Side-chain changes in a nanobody against a bacterial Trm112 family protein

The target, a bacterial Trm112 family protein: MDKRLLDILCCPVSKMPLRPLGKRELDALNDAIGAGKVDTVAGAAVHERVGEGLITTDHKVIYRVEDGIPVMLPEEGIGTTQLTGFPAG

The starting binder, a 119-residue nanobody: QVQLQESGGGLVQAGGSLRLSCAASGSTSSIIVMGWYRQAPGKEREFVAAINFSGSTDYRDSVKGRFTISRDNAKNTVYLQMNSLKPEDTAVYYCIALQLRGGDLYDYWGQGTQVTVSS

Predicted starting complex, target first:
Amino acid sequence: MDKRLLDILCCPVSKMPLRPLGKRELDALNDAIGAGKVDTVAGAAVHERVGEGLITTDHKVIYRVEDGIPVMLPEEGIGTTQLTGFPAG
Amino acid sequence: QVQLQESGGGLVQAGGSLRLSCAASGSTSSIIVMGWYRQAPGKEREFVAAINFSGSTDYRDSVKGRFTISRDNAKNTVYLQMNSLKPEDTAVYYCIALQLRGGDLYDYWGQGTQVTVSS
């Protein structure tokens, strides 16, 4: 994977590099969504299961991919501190 | 799988312009970065330009101000407008795409299109 291509994939707020959510991270996110315990940064509840997502390399913020489109708006971020059992990385 | 098809290459005089296109087909959901690399004979393949899904761009220093990358998300197509072309820009230009799939990033490359800039 070419580093120049990866470098333009970053968090719109912190500029922290993004990487794909792993399977365990996705499972933990979806478990928390199913429990009704997930809000976006803007306070909107997340009700739908997530098929794909991107996460900051410091493991703090998730951005969902909806209908094949990354939702890379600051207000749509999902903080990982609310996710019980979220993998350390 | 993603297939990339470049077009728009050709022969042009120095100072001229060309517009390259690259259309993605196949399983094109979650293509999050598209871009261009080039390779001149006897040289390593080098980065030219890239654009992410949100419209952020990056360019090789030697092409800034002369080349413009843009994309049409509805068509999964990326364009490279190349102005003020120089003989040093002569190369095969390759389209690249990054796709997010199953928690991994996959890169796909086109077959390349020749750009030749005559003095």

The site is largely hydrophobic, with charged residues among the nonpolar ones. It includes the target's N-terminal M1 and D2, a helix bearing R4, L5 and I8, and the loop from L9 to K15. The target also contributes strand residues P20, G53 and L54, nearby E52, the stretch from L21 to L26, and a loop running from V65 to M72. Numbering is sequential along each chain and follows no antibody scheme.

All structures and outcomes here are computed predictions about the interface, not measurements. Each variant is compared with the parent sequence, meaning the best design up to that point.

Changing G to K at position 102, in CDR3, leaves the design about level with the parent sequence in silico, and glycine stays. Both residues hydrogen-bond to target E52 through their backbone, which may be why adding a side chain makes so little difference.

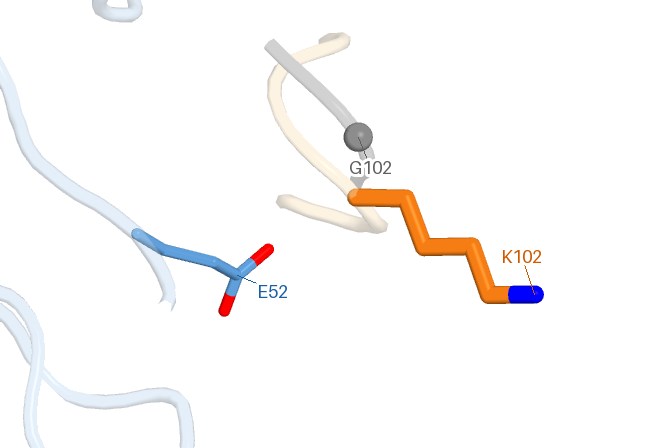
G to K at position 102 beside target E52, with the old residue in gray, the new one in orange and the target in blue. Dashes in these pictures mark polar contacts in a single prediction; the text counts only contacts that most of the models share.

With G to Y at position 103, also in CDR3, the variant far outperforms the parent sequence in silico. The glycine's backbone hydrogen bond to target E52 gives way to tyrosine packing against target G22, K23 and L26. The large ring probably covers surface that glycine cannot reach, outweighing the lost bond. Y103 is carried forward.

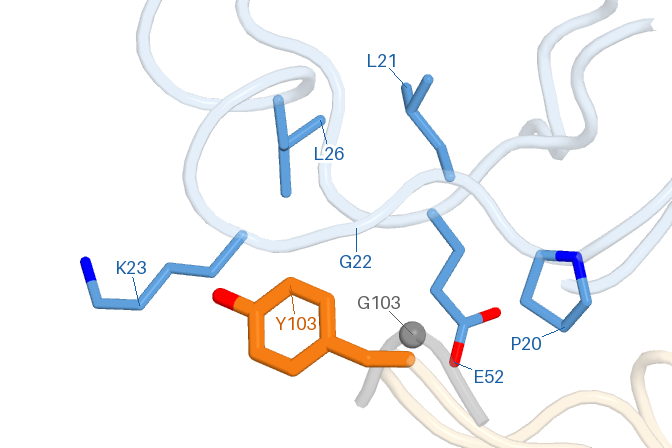
G to Y at position 103, with target G22, K23, L26 and E52.

L to Y at position 100 underperforms by a wide margin in silico and is dropped. This CDR3 leucine rests against target P20, E52 and L54, whereas the tyrosine variant cannot be placed reliably on the target. The longer, more polar side chain may not fit, though there are no dependable contacts to confirm this.

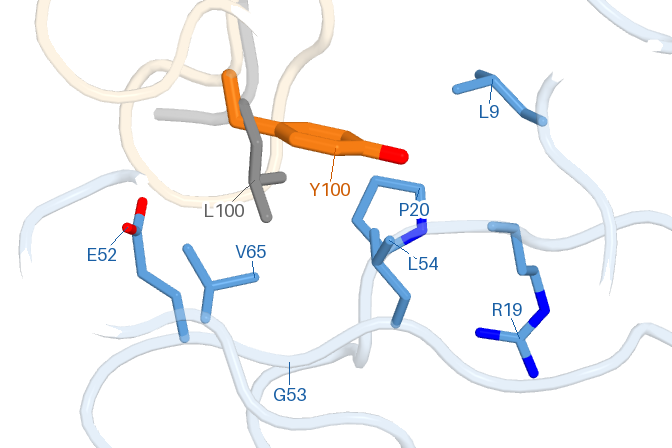
L to Y at position 100, with target P20, E52, L54 and V65.

A variant combining Y to L at position 103 and L to M at position 105 underperforms in silico, so neither change is kept. L103 meets target G22, K23 and L26 as the tyrosine does, and M105 retains target P20 while adding M1. These contacts do not explain the decline, which cannot be assigned to either change alone.

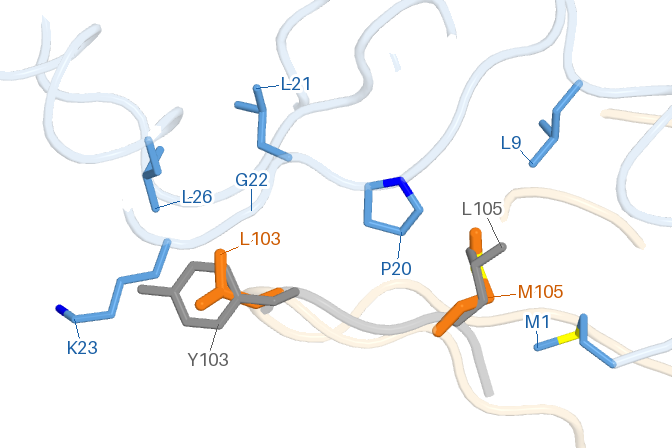
Y to L at position 103 and L to M at position 105, with target M1, P20, G22, K23 and L26.

In CDR2, S to R at position 56 roughly matches the parent sequence in silico and is not adopted. Serine only grazes target I8, while arginine lies against target I8, C10 and K15. Its positive charge sits close to that of the lysine, so repulsion may cancel the benefit of the added packing.

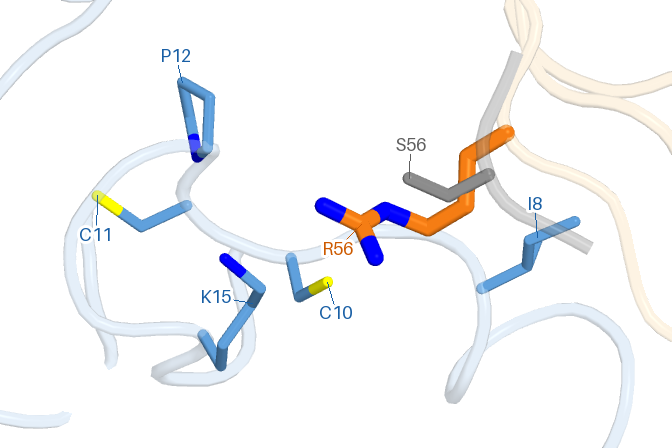
S to R at position 56, with target I8, C10 and K15.

The variant with N to H at position 52, in CDR2, underperforms in silico. Histidine preserves the hydrogen bond to the backbone of target I8 but loses asparagine's packing on that residue. The framework contacts also rearrange: binder Y37 trades its hydrogen bond to target D2 for one to the backbone of R4, and binder R45 comes near the like-charged target R4. Either the local loss or these wider shifts could be responsible, and N52 stays.

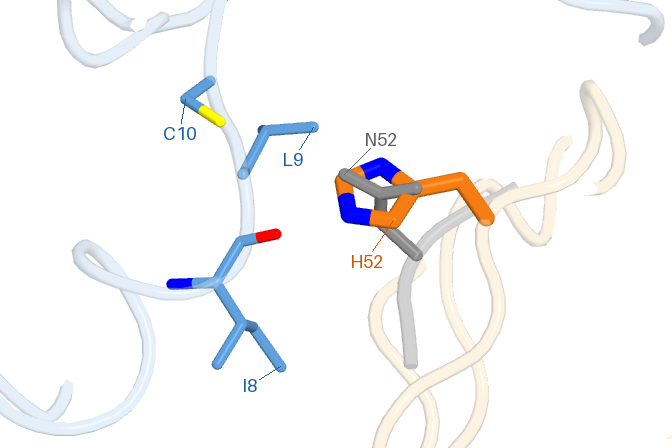
N to H at position 52, with target I8, L9 and C10.

Together, S to H at position 30 and I to F at position 32, both in CDR1, underperform in silico and are set aside. H30 still hydrogen-bonds to target E52, but packing replaces the backbone-to-backbone bond with target G68. F32 extends beyond target L9 to L54, V65 and P70, while binder L100 loses target L54 and binder G102 loses its bond to E52. The larger residues may crowd CDR3, although their effects cannot be separated.

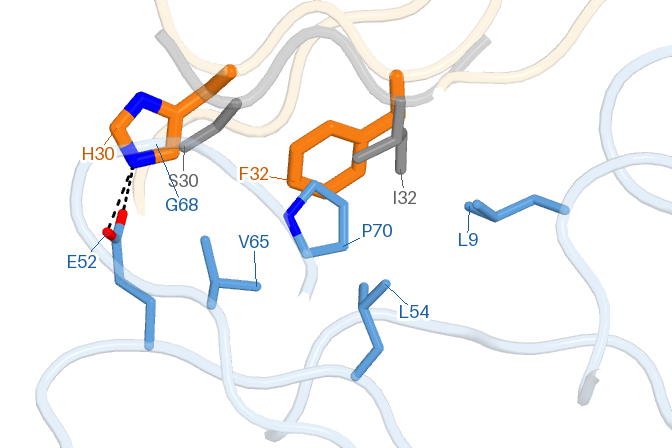
S to H at position 30 and I to F at position 32, with target L9, E52, L54, G68 and P70.

Changing T to Y at position 57, in CDR2, yields a variant that outperforms in silico and becomes the parent sequence. Both residues make only glancing contact with target I8, so the local contacts do not explain the gain. Binder S54 now touches target M72, which could reflect an indirect effect on the loop.

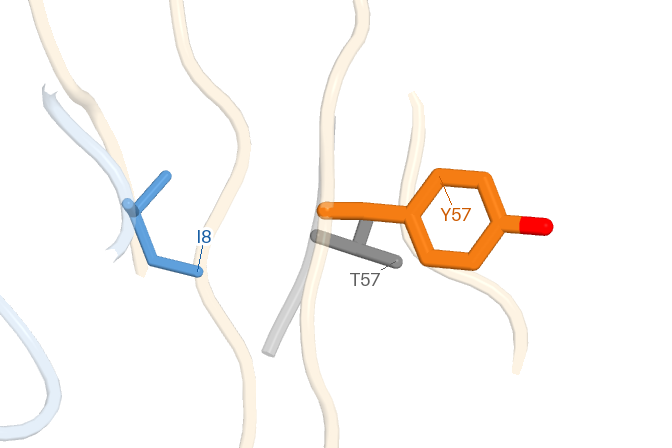
T to Y at position 57, with target I8.

With L to F at position 98, in CDR3, the design underperforms severely in silico, and leucine is retained. L98 nestles against target M1 and L5, but the phenylalanine variant has no trustworthy modelled placement. One possibility is that a rigid ring is too bulky for this spot beside the target's N-terminus.

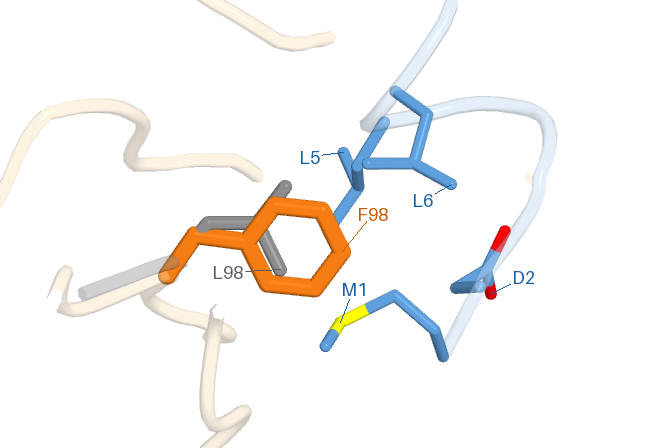
L to F at position 98, with target M1, D2, L5 and L6.

S to D at position 30 greatly underperforms the parent sequence in silico and is discarded. Serine hydrogen-bonds to target E52 and pairs its backbone with that of target G68. Aspartate contacts target V65 and bonds to the backbone of D67 and G68, but it also puts a negative charge near target E52 and D67. Repulsion in place of the E52 bond is a likely cause.

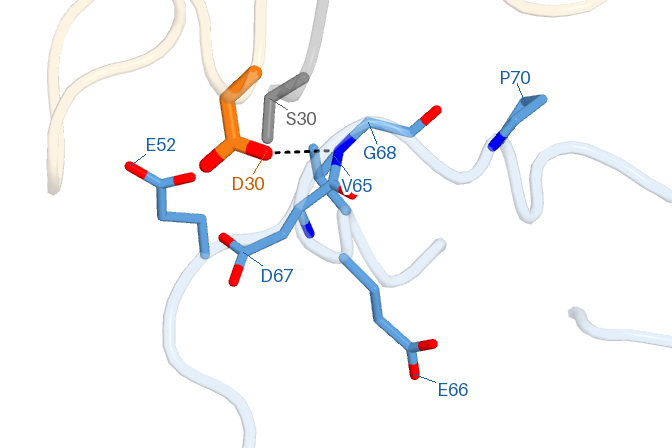
S to D at position 30, with target E52, V65, D67 and G68.

A change of N to I at position 52 underperforms in silico, leaving the parent sequence in place. Isoleucine spreads its packing over target I8, L9 and M72, but its side chain cannot hydrogen-bond to the I8 backbone. Binder S30 also loses its backbone bond to target G68. Extra nonpolar contact apparently does not repay these losses.

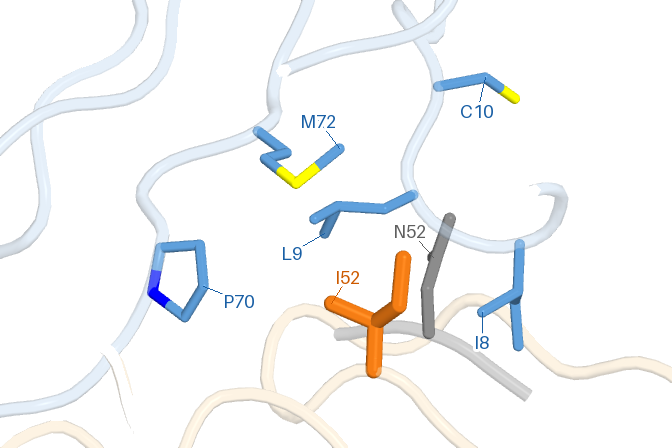
N to I at position 52, with target I8, L9 and M72.

The variant carrying L to I at position 100 underperforms in silico and is not kept. Leucine reaches target P20, E52, G53 and L54, of which isoleucine retains only L54. Binder N52 and S54 also lose packing on target I8 and M72, respectively. Isoleucine is the same size as leucine but branches nearer the backbone, so shape seems to matter here, as the tyrosine variant also suggests.

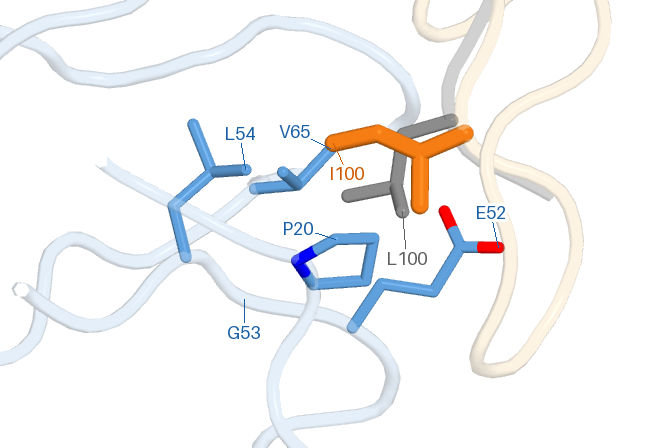
L to I at position 100, with target P20, E52, G53 and L54.

After a change of S to L at position 30, the design underperforms in silico, so serine remains. Leucine lies against target V65, G68, I69 and P70 but gives up the hydrogen bonds to E52 and G68, and binder I32 loses target L54 and P70. Histidine, aspartate and leucine all lack serine's backbone pairing with target G68, which suggests that this geometry favors a small, neutral residue.

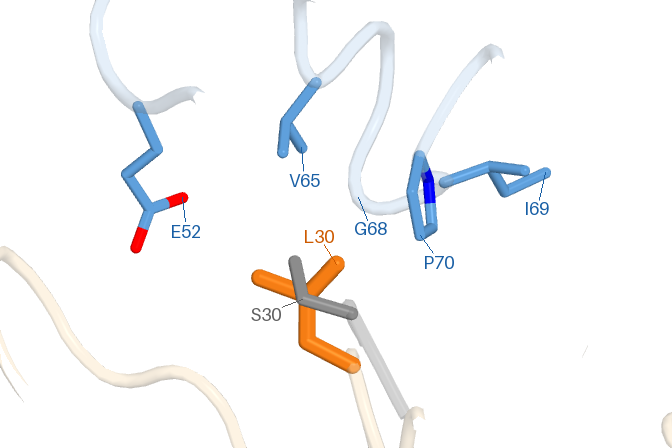
S to L at position 30, with target E52, V65, G68, I69 and P70.

F to S at position 53, in CDR2, underperforms in silico and is left behind. The phenylalanine ring covers target I69 and P70, while serine reaches only P70, and binder N52 loses its packing on target I8. A small polar side chain probably leaves this hydrophobic patch too exposed.

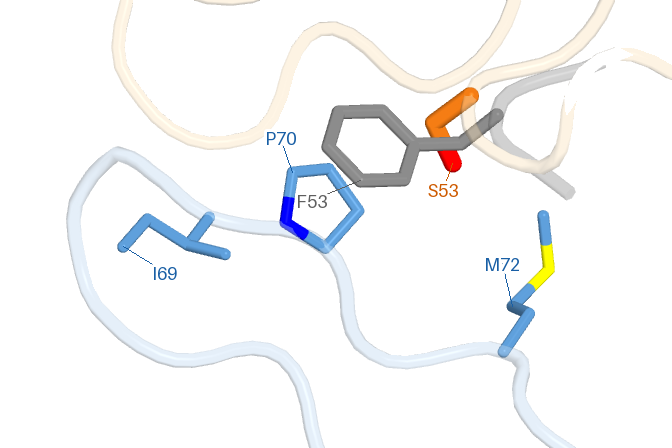
F to S at position 53, with target I69, P70 and M72.

Pairing S to I at position 56 with D to G at position 58 gives a variant that outperforms in silico, and both CDR2 changes enter the parent sequence. Where serine only brushes the surface, isoleucine packs against target C10, P12 and K15, without the charge that arginine brings. Glycine gives up aspartate's salt bridge to target R4 and most of its contact with I8, while binder A50 gains packing on target I8. The new nonpolar contacts may outweigh the salt bridge, but neither change is tested alone.

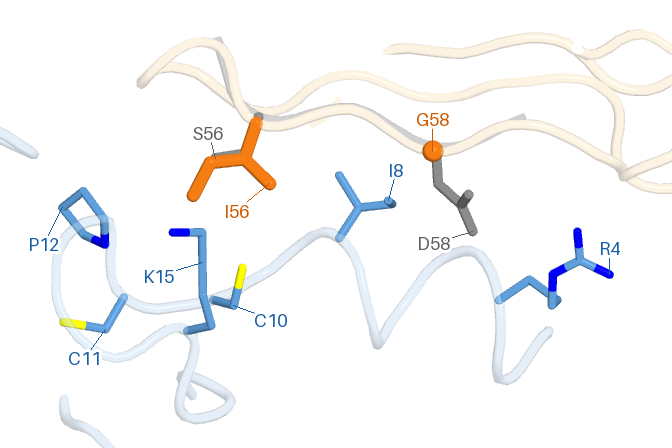
S to I at position 56 and D to G at position 58, with target R4, I8, C10, P12 and K15.

A variant with A to F at position 50 and Y to K at position 103 underperforms heavily in silico, and neither change is taken up. In the parent sequence, A50 sits against target I8 and Y103 against target G22 and K23. The variant has no reliable predicted binding arrangement. Crowding at position 50 and loss of the ring at 103 are both plausible causes, but they cannot be told apart.

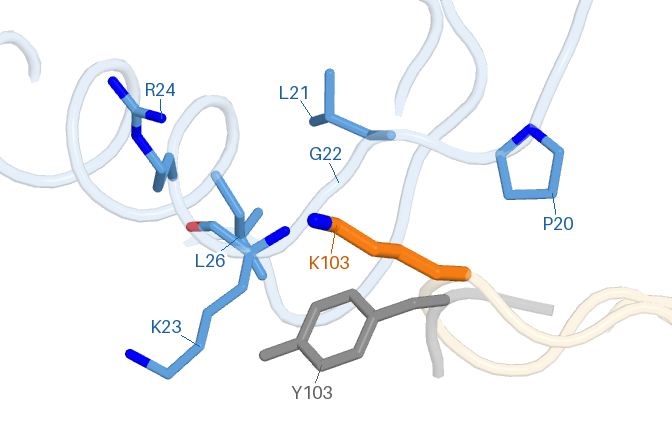
Y to K at position 103, with the variant overlaid on the parent sequence's pose near target G22, K23 and L26.

N to Y at position 52 underperforms the parent sequence in silico, and asparagine is kept. Tyrosine hydrogen-bonds to the backbone of target I8 and C10, and packs against L9 and M72 instead of I8. The nanobody shifts on the target: binder Y37 gains contacts with target R4 and I8, while binder S30 loses its bonds to target E52 and G68. Accommodating the ring seems to come at the expense of CDR1.

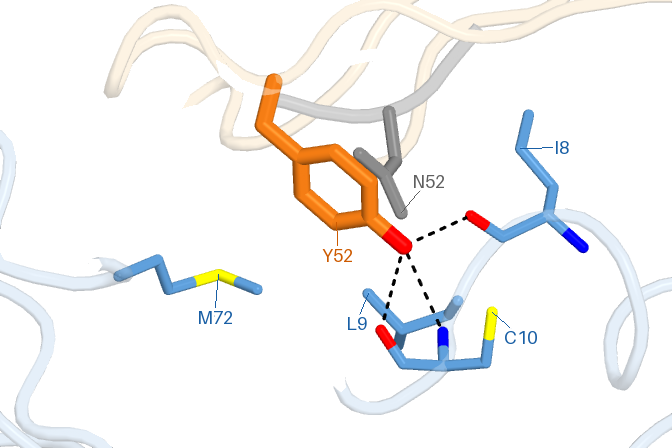
N to Y at position 52, with target I8, L9, C10 and M72.

The best design overall carries S to I at position 56, T to Y at position 57, D to G at position 58 and G to Y at position 103. It far outperforms the starting nanobody in silico, and its interface is predicted with confidence.

Its sequence: QVQLQESGGGLVQAGGSLRLSCAASGSTSSIIVMGWYRQAPGKEREFVAAINFSGIYGYRDSVKGRFTISRDNAKNTVYLQMNSLKPEDTAVYYCIALQLRGYDLYDYWGQGTQVTVSS

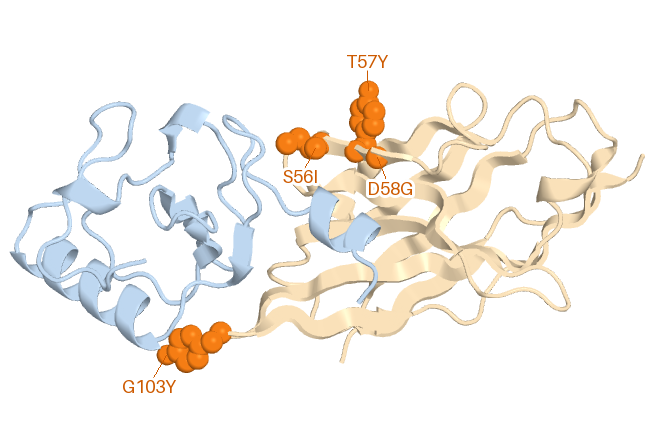
The whole final complex, with the target in pale blue, the binder in pale orange and the side chains that differ from the start as orange spheres.

Against this target, the predictions favor closely fitted hydrophobic packing alongside a few well-placed hydrogen bonds. In CDR3, they favor leucine at 98 against target M1 and L5, leucine at 100 against target P20 and L54, and tyrosine at 103 over target G22 and K23, the change with the largest predicted gain. In CDR2, they favor phenylalanine at 53 on target I69 and P70, isoleucine at 56 together with glycine at 58, and tyrosine at 57 for reasons that remain unclear. The salt bridge to target R4 appears dispensable in that combination. Framework residues Y37 and F47 also contact the target's N-terminal region, but no variant changes them.

Among the residues tried, the preferred polar anchors are compact and neutral: serine at 30, bonding to target E52 and G68, and asparagine at 52, which both bonds to and packs against target I8. The predictions disfavor a negative charge near target E52 and D67, aromatic rings at 98 or 100, and bulky or nonpolar replacements for either anchor, while a positive charge beside target K15 brings no gain. Added contact is not enough in itself, since several variants touch more of the target locally yet disturb contacts elsewhere and underperform in silico.